# Designing a minibinder against a family I36 peptidase inhibitor

The target is a *Micromonospora* protein of peptidase inhibitor family I36, or possibly one domain of it. The site is made mostly of loops, bordered by strands and a little helix, and mixes aromatic with charged side chains.

Target sequence: MSLALAAPAAAAPVQPFTETTACDSGRVCMWEDPFKAGNRYVHSTQTTFEIPGWDGDNEISSVWNRTGQKLTIFDNDGYTGTRICLNAGEYVAELGPERAFDNEAESYKLANNCL

Starting binder, 68 residues with three helices: NYNRRMRIIIERFIRNAEADPDDGVLSKKDVEKLKEILKMLKKGESPDWKEVFKFLKKKQDKNPDKFQ

Predicted structure:
């Protein structure tokens, strides 16, 4: 019996644009528009993450930290620059008015403390 | 355009509230307020977006897992 038909897991299909309000427990979720609207650009369990720029104007306007850790979001790739922090379970419905951070998110880290 | 993005979002809130009126997230009064905001947007007018945000955020904070 051979099960060699499986492709390497590292090549999982990339869905750069998913319109859904869903955010699974234990994940960091980020959306294009306020109130979980538009494309969901991030749906991740990773403790560090550089947000892909699929068309050069990747725009994050809402975020939900459904993890048990603090979420530090940076305005540059490579975990540098101006940053904000969300507590475990915290949801920011509109990054602009709530955090002065609309269209700024480029990378994030999860940790026990804000970084 | 921000007004267009918010019109789509508000329409979703009304649709979800009318589909499940017993979930307790938005009252009849809340839905009527959202419909008034939609009328303004359809006329090309802009509501006070700071006040609209405060209203929606208050509802979301009361039911964070259900407010969609």
């Amino acid at each position: 019996m051979s099960l060699a038909l499986a492709a390497p897991a590292a090549a999982a299909p990339v869905q750069p644009f998913t319109e859904t309000t869903a955010c699974d427990s234990g994940r960091v979720c980020m959306w294009e528009d306020p109130f979980k609207a538009g494309n969901r650009y991030v749906h991740s369990t990773q403790t560090t993450f550089e947000i892909p720029g699929w068309d050069g104007d990747n725009e994050i306007s809402s975020v939900w930290n459904r993890t048990g850790q603090k979420l530090t979001i940076f305005d540059n790739d490579g975990y540098t620059g101006t940053r904000i922090c969300l507590n475990a379970g915290e949801y920011v419905a509109e990054l602009g008015p709530e955090r002065a951070f609309d269209n700024e998110a480029e990378s994030y880290k999860l940790a026990n403390n804000c970084l | 355009n921000y007004n267009r993005r918010m019109r789509i979002i508000i329409e979703r809130f009304i649709r979800n509230a009318e589909a499940d009126p017993d979930d307790g997230v938005l009252s009849k009064k809340d839905v009527e307020k959202l419909k008034e905001i939609l009328k303004m947007l359809k006329k090309g007018e802009s509501p006070d977006w700071k006040e609209v945000f405060k209203f929606l955020k208050k509802k979301q904070d009361k039911n964070p897992d259900k407010f969609q």

The target's loops supply Thr21, the stretch from Glu32 to Ala37, Arg66, Ala93 and Glu94. Trp64, Tyr91 and Val92 lie in strands, and Pro97 and Glu98 are helical. The starting binder approaches with helices 1 and 3.

All structures and outcomes here come from computation, and none from experiment. Every mutation is in the binder, and each design is compared with its parent, the best design up to that point.

## Design 1: Arg5Tyr and Asp65Glu

Arg5, in helix 1, forms a salt bridge with target Asp33, while Asp65, in helix 3, only grazes target Trp64. The design is predicted to bind far worse and has no reliable pose. Tyrosine cannot supply the positive charge that paired with Asp33, which may be the cause.

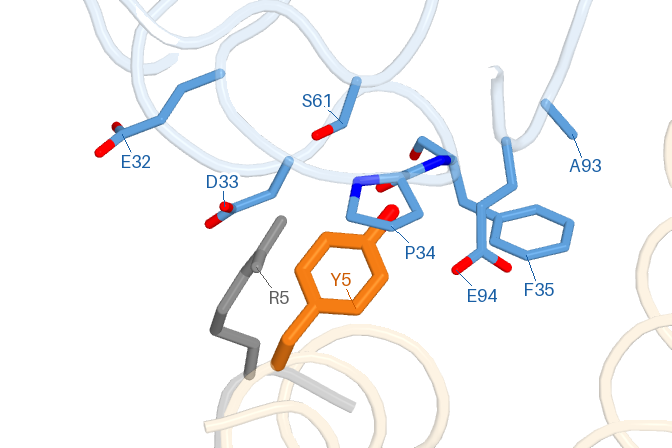
Arg5Tyr overlaid on the parent's pose near target Asp33 and Pro34, with the old side chain gray, the new one orange and target residues blue. The close-ups each come from a single predicted structure, whose polar contacts are dashed; the text counts only contacts that most of the models share.

## Design 2: Tyr2Trp, Arg5Gln and Pro64Ile

Tyr2, in helix 1, lies against target Glu94 and hydrogen bonds to it. Arg5 pairs with target Asp33, and Pro64, in helix 3, brushes target Lys36 and Trp64. This is a poorer predicted binder, with an uncertain placement. Losing both the tyrosine hydroxyl and the arginine charge plausibly loosens helix 1.

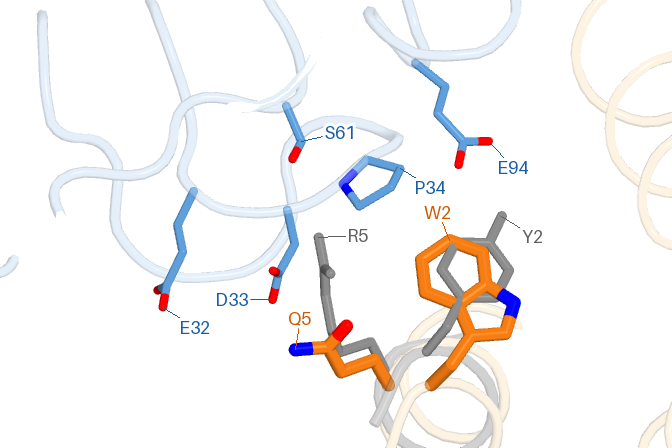
Arg5Gln and Tyr2Trp overlaid on the parent's pose, with target Asp33 and Glu94.

## Design 3: Asn1Asp and Tyr2Ser

The terminal Asn1 has no lasting target contact, whereas Tyr2 engages target Glu94. Predicted binding is much worse, and no dependable pose emerges. Serine keeps a hydroxyl but probably lacks the reach, and the new aspartate brings negative charge toward an acidic patch.

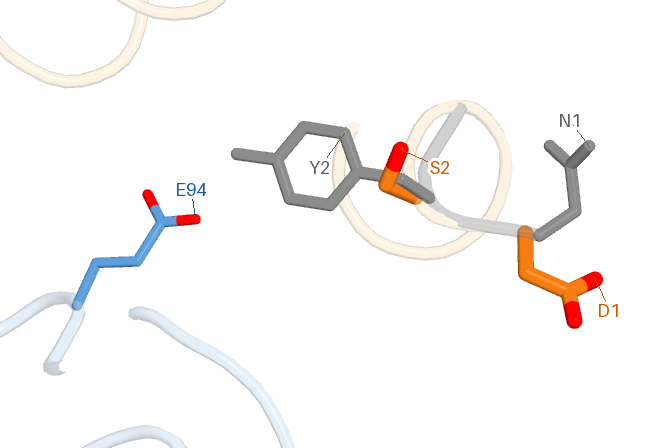
Tyr2Ser and Asn1Asp overlaid on the parent's pose, with target Glu94.

## Design 4: Tyr2Glu and Phe53Leu

Tyr2 bonds to target Glu94, and Phe53, in helix 3, rests against target Phe35, Glu94, Pro97 and Glu98. The result is a far poorer predicted binder that cannot be placed with confidence. Glutamate could repel Glu94, and leucine may cover this patch less fully than a flat ring.

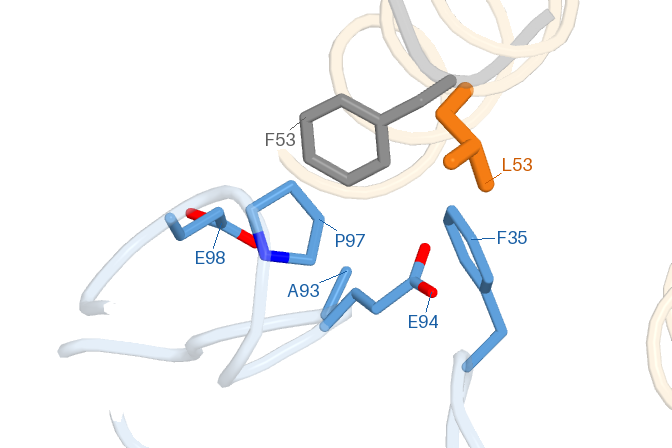
Phe53Leu overlaid on the parent's pose, with target Phe35, Glu94, Pro97 and Glu98.

## Design 5: Phe53Gln and Pro64Asp

Phe53 spans the patch between target Phe35 and Glu98, and Pro64 lightly touches target Lys36 and Trp64. The design is predicted to bind about as well as the parent, but in a different pose.

Gln53 now meets target Val14, Gln15 and Pro16, hydrogen bonding to the Gln15 backbone. Asp64 forms salt bridges with target Arg27 and Arg40 and a hydrogen bond with His43. These polar side chains seem to suit another surface, so the tie does not show that the original site tolerates them. The parent is kept.

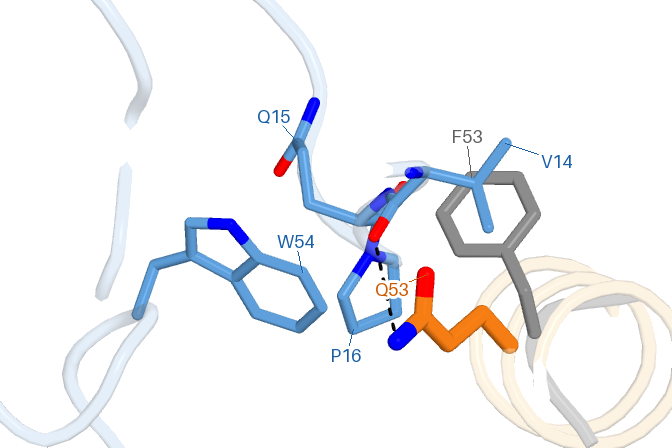
Phe53Gln with the old binder overlaid on the new pose, beside target Val14, Gln15 and Pro16.

## Design 6: Arg5Asn and Ile9Val

Arg5 pairs with target Asp33, and Ile9, a helical turn along, sits against target Pro34, Phe35 and Ala37. The pair is predicted to bind much worse, with no trustworthy pose. Both replacements are shorter and asparagine is neutral, so helix 1 may lose both charge pairing and nonpolar fit at this loop.

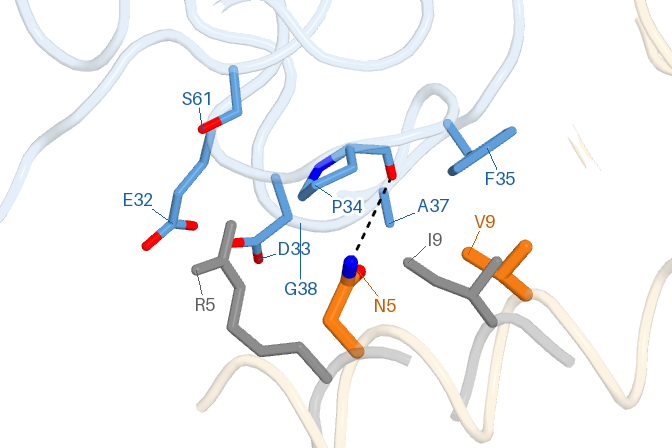
Ile9Val and Arg5Asn, with target Asp33, Pro34, Phe35 and Ala37.

## Design 7: Met6Asp and Pro64Leu

Met6, in helix 1, skims target Pro34 and Phe35, and Pro64 skims target Lys36 and Trp64. This design is a far poorer predicted binder, and its position is unresolved. A carboxylate beside nonpolar rings could be costly to strip of water, though the two mutations are not separated here.

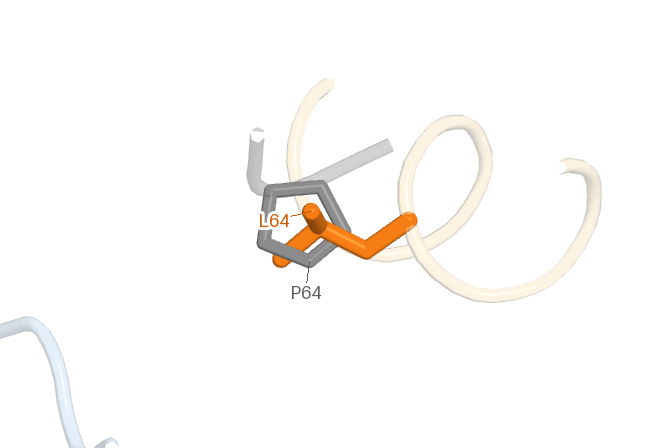
Pro64Leu overlaid on the parent's pose, with no target residue close enough to draw.

## Design 8: Gln60Phe and Asp65Ile

Gln60, in helix 3, leans on target Tyr91, and Asp65 makes marginal contact with target Trp64. The design is predicted to bind far worse and finds no convincing pose. Nonpolar groups might seem suited to these aromatic neighbors, but phenylalanine may be too bulky or remove useful polarity.

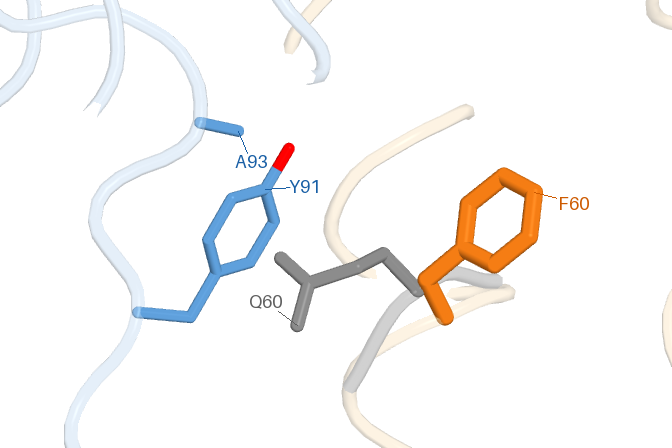
Gln60Phe overlaid on the parent's pose, with target Tyr91 and Ala93.

## Design 9: Lys57Arg, Gln60His and Pro64Gln

Along helix 3, Lys57 forms a salt bridge with target Glu98, Gln60 touches target Tyr91, and Pro64 grazes target Lys36 and Trp64. The combination is a much poorer predicted binder with no reliable placement. Arginine preserves the charge, so its larger head group or either accompanying mutation could be responsible.

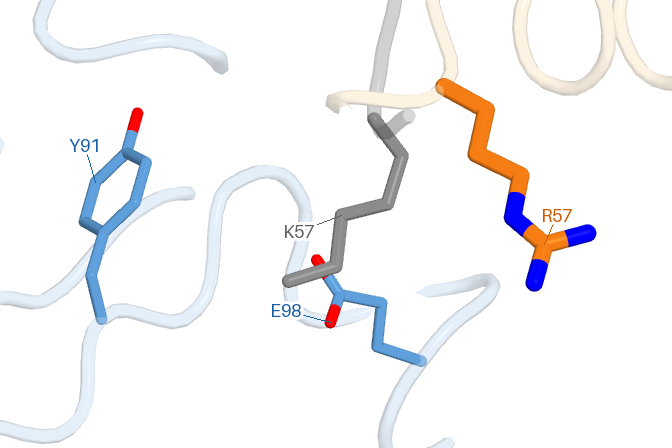
Lys57Arg overlaid on the parent's pose, with target Tyr91 and Glu98.

## Design 10: Gln60Glu and Pro64Leu

Gln60 rests on target Tyr91, and Pro64 is only just in contact with target Lys36 and Trp64. The design is predicted to bind far better and becomes the parent.

Glu60 forms a salt bridge with target Lys36, hydrogen bonds to Tyr91, and lies against both Phe35 and Tyr91. Leu64 packs against target Trp64 and Tyr91. Glutamate probably helps by adding a complementary charge with almost no change in shape, while leucine offers the rings more nonpolar surface. Neither mutation is tested alone, and design 7 shows that Leu64 does not guarantee a gain.

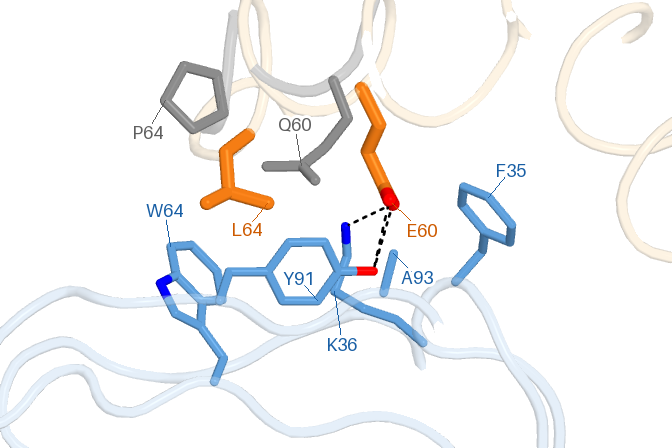
Gln60Glu and Pro64Leu, with target Phe35, Lys36, Trp64 and Tyr91.

## Design 11: Asn16Glu, Asn63Asp and Asp65Glu

Asn16, in helix 1, and Asn63, in helix 3, make no persistent target contact. In this parent, Asp65 forms a salt bridge with target Arg66. The design is a better predicted binder, and all three mutations are carried forward.

None of the new side chains holds a steady contact, so that bridge is lost. Elsewhere, binder Phe67 settles against target Trp64 and Arg66, and binder Arg12 comes near the like-charged target Lys36. The gain may be indirect, through the seating of Phe67. Asp65Glu also appeared in design 1, which makes Arg5Tyr the likelier liability there.

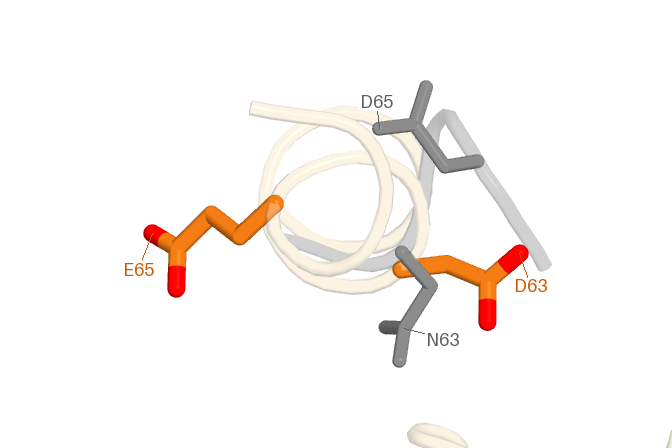
Asp65Glu and Asn63Asp with the old binder overlaid on the new pose, and no target residue close enough to draw.

## Design 12: Met6Leu, Phe53Val and Phe67Leu

Met6 now packs against target Phe35, Phe53 against target Phe35, Glu94 and Glu98, and Phe67 against target Trp64 and Arg66. Predicted binding is far worse, without a credible pose. All the replacements remain hydrophobic, which suggests that size and shape matter as well.

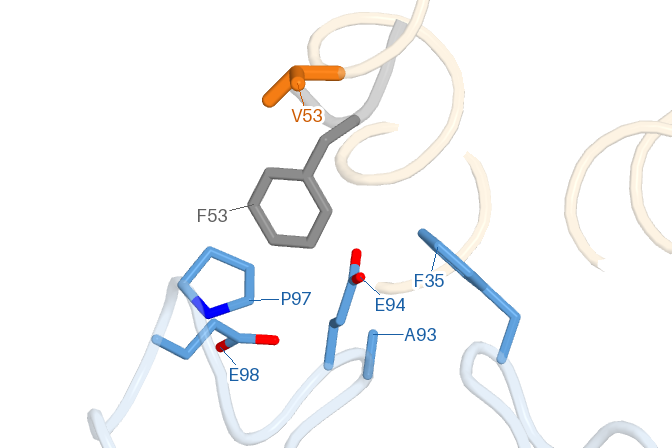
Phe53Val overlaid on the parent's pose, with target Phe35, Glu94 and Glu98.

## Design 13: Ile9Pro, Phe53Thr and Glu60Arg

Ile9 and Phe53 both touch target Phe35 and residues around it, while Glu60 bonds to target Lys36 and Tyr91. This is a far poorer predicted binder with no settled pose. Each mutation is suspect: proline can break a helix, threonine offers little packing surface, and arginine could repel Lys36.

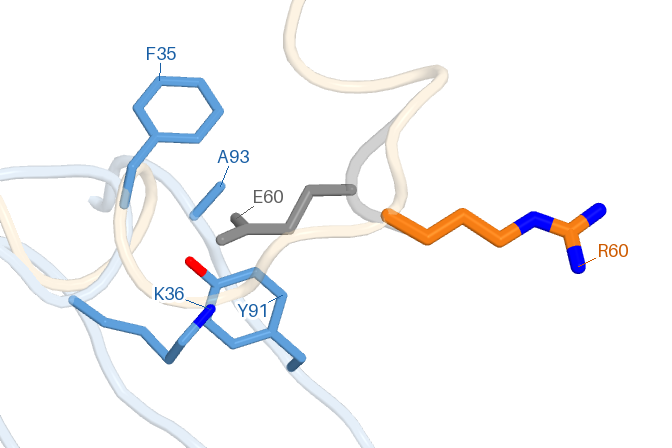
Glu60Arg overlaid on the parent's pose, with target Phe35, Lys36 and Tyr91.

## Design 14: Tyr2Trp, Arg5Met and Phe13Leu

In helix 1, Tyr2 bonds to target Glu94, Arg5 pairs with target Asp33, and Phe13 contacts target Phe35. The design is predicted to bind much worse, and its pose is uncertain. Methionine is long but uncharged, again pointing to the Asp33 salt bridge, although the aromatic substitutions may contribute.

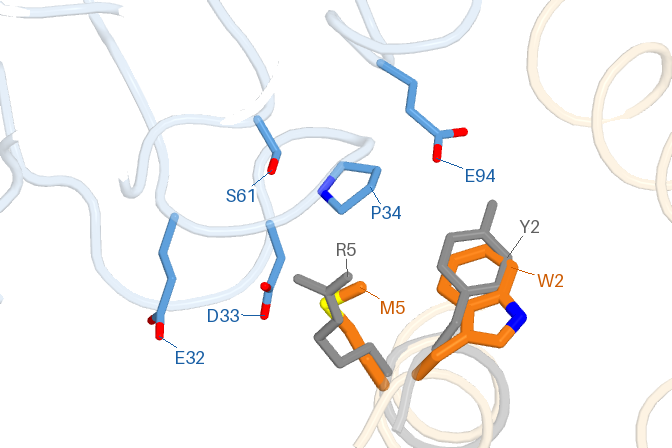
Tyr2Trp and Arg5Met overlaid on the parent's pose, with target Asp33 and Glu94.

## Design 15: Tyr2Phe, Arg12Glu and Phe13Ala

Tyr2 bonds to target Glu94, and Phe13 meets target Phe35. Arg12 touches target Thr21 and hydrogen bonds to the Phe35 backbone, close to Lys36. A far poorer predicted binder results, with no dependable placement. Any relief of repulsion with Lys36 is apparently outweighed by losing hydrogen bond donors at positions 2 and 12, the ring at 13, or both.

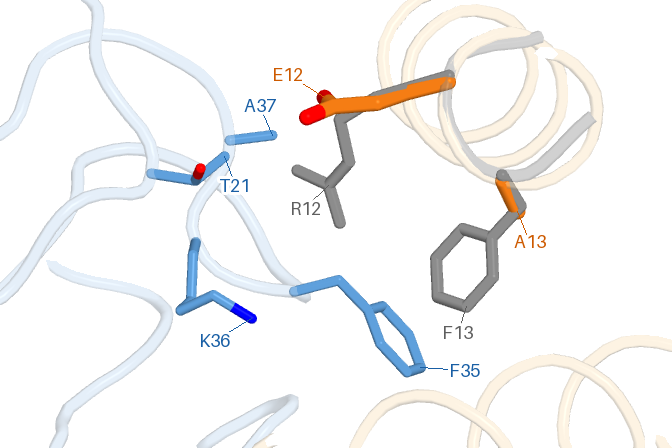
Arg12Glu and Phe13Ala overlaid on the parent's pose, with target Thr21, Phe35 and Lys36.

## Design 16: Glu60Lys and Leu64Gln

Glu60 bonds to target Lys36 and Tyr91, and Leu64 lies against target Trp64 and Tyr91. The design is predicted to bind far worse, and no pose is well supported. Lysine would turn the attraction to Lys36 into repulsion, and glutamine is probably a weaker partner for the rings.

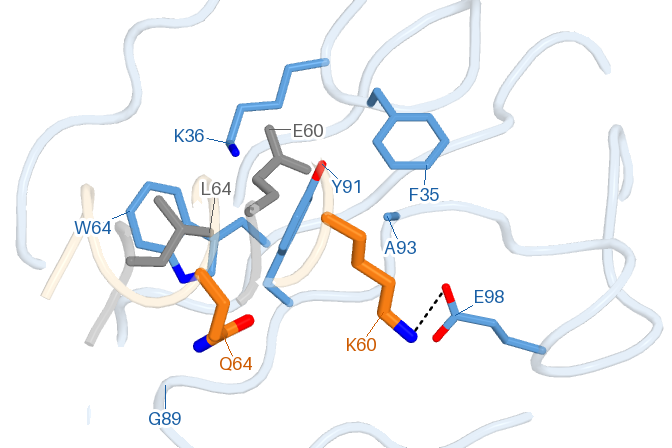
Glu60Lys and Leu64Gln, with target Lys36, Trp64 and Tyr91.

## Design 17: Lys33Tyr and Lys42Glu

Both lysines sit in helix 2 and have no steady contact with the target. The design is a better predicted binder and becomes the parent. The new side chains also stay clear of the target, so contacts do not explain the gain. An effect on the binder's fold or net charge is possible.

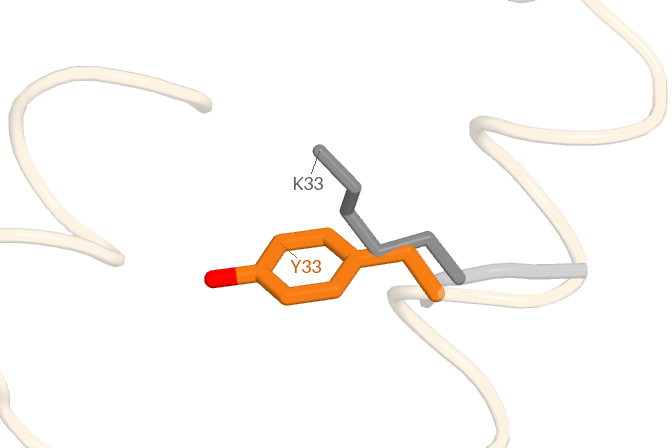
Lys33Tyr, with no target residue close enough to draw.

## Design 18: Lys57Met and Leu64Ala

Lys57 forms its salt bridge with target Glu98, touches Phe35 and hydrogen bonds to the Tyr91 backbone. Leu64 contacts target Trp64 and Tyr91. Predicted binding is much worse, with no clear placement. Methionine lacks the amino group for those polar bonds, and alanine is probably too short to cover the rings.

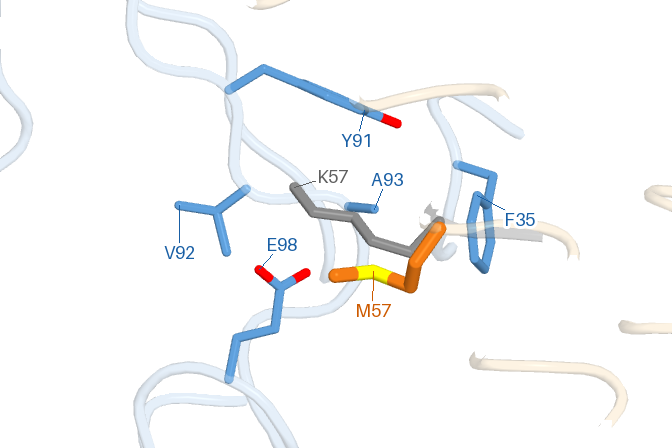
Lys57Met, with target Phe35, Tyr91 and Glu98.

## Design 19: Arg5Tyr, Phe13Val and Glu60Arg

Arg5 pairs with target Asp33, Phe13 packs against target Phe35, and Glu60 engages target Phe35, Lys36 and Tyr91. The design is a far poorer predicted binder and lacks a reliable pose. It removes salt bridge partners from both helices and shrinks a neighbor of Phe35, any of which could account for the loss.

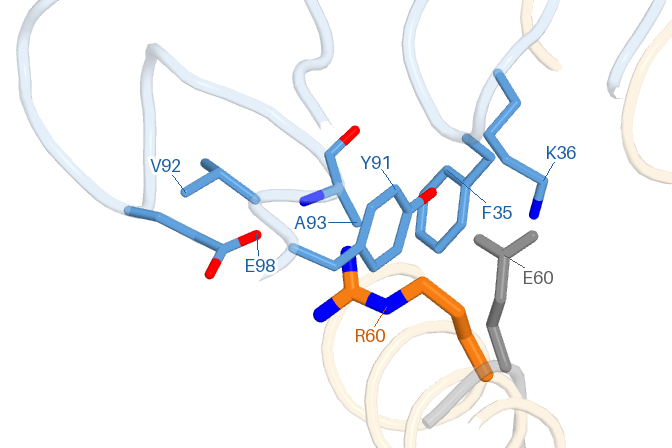
Glu60Arg overlaid on the parent's pose, with target Phe35, Lys36 and Tyr91.

## The final design

Design 17 is the best overall. It is predicted to bind far better than the starting binder, and its interface is modelled with confidence. It carries Gln60Glu and Pro64Leu from design 10, Asn16Glu, Asn63Asp and Asp65Glu from design 11, and its own Lys33Tyr and Lys42Glu.

Final sequence: NYNRRMRIIIERFIREAEADPDDGVLSKKDVEYLKEILKMLEKGESPDWKEVFKFLKKKEDKDLEKFQ

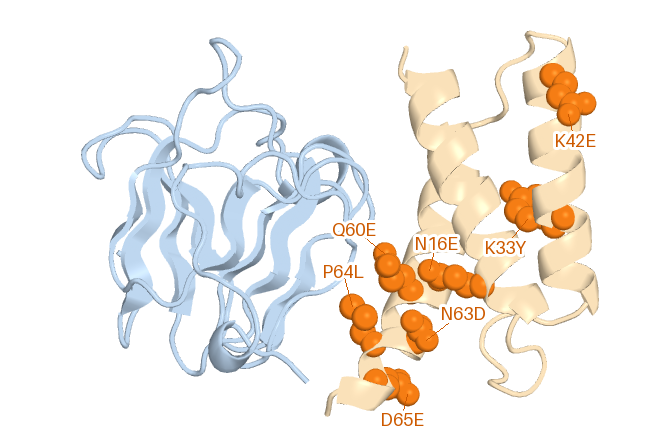
The whole final complex, with the target pale blue, the binder pale orange and the side chains that differ from the start as orange spheres.

## What this target wants from a binder

The predictions favor a nonpolar cradle around target Phe35, built from binder Met6, Ile9, Phe13, Phe53 and Leu56. Beside it, they favor leucine at binder position 64 against target Trp64 and Tyr91, and phenylalanine at 67 against target Trp64 and Arg66.

Around this core, the favored side chains are polar and matched to their partners. Binder Arg5 pairs with target Asp33, Lys57 with target Glu98, and Glu60 with target Lys36 and Tyr91. Binder Tyr2 hydrogen bonds to target Glu94, and Arg12 to the backbone of target Phe35.

The predictions argue against removing the positive charge at binder position 5 or 57, placing one at 60, replacing Tyr2, or putting smaller or charged side chains in the cradle. Every design changes several residues at once, so these preferences are inferences from combinations, and positions away from the interface can also shift the predicted result.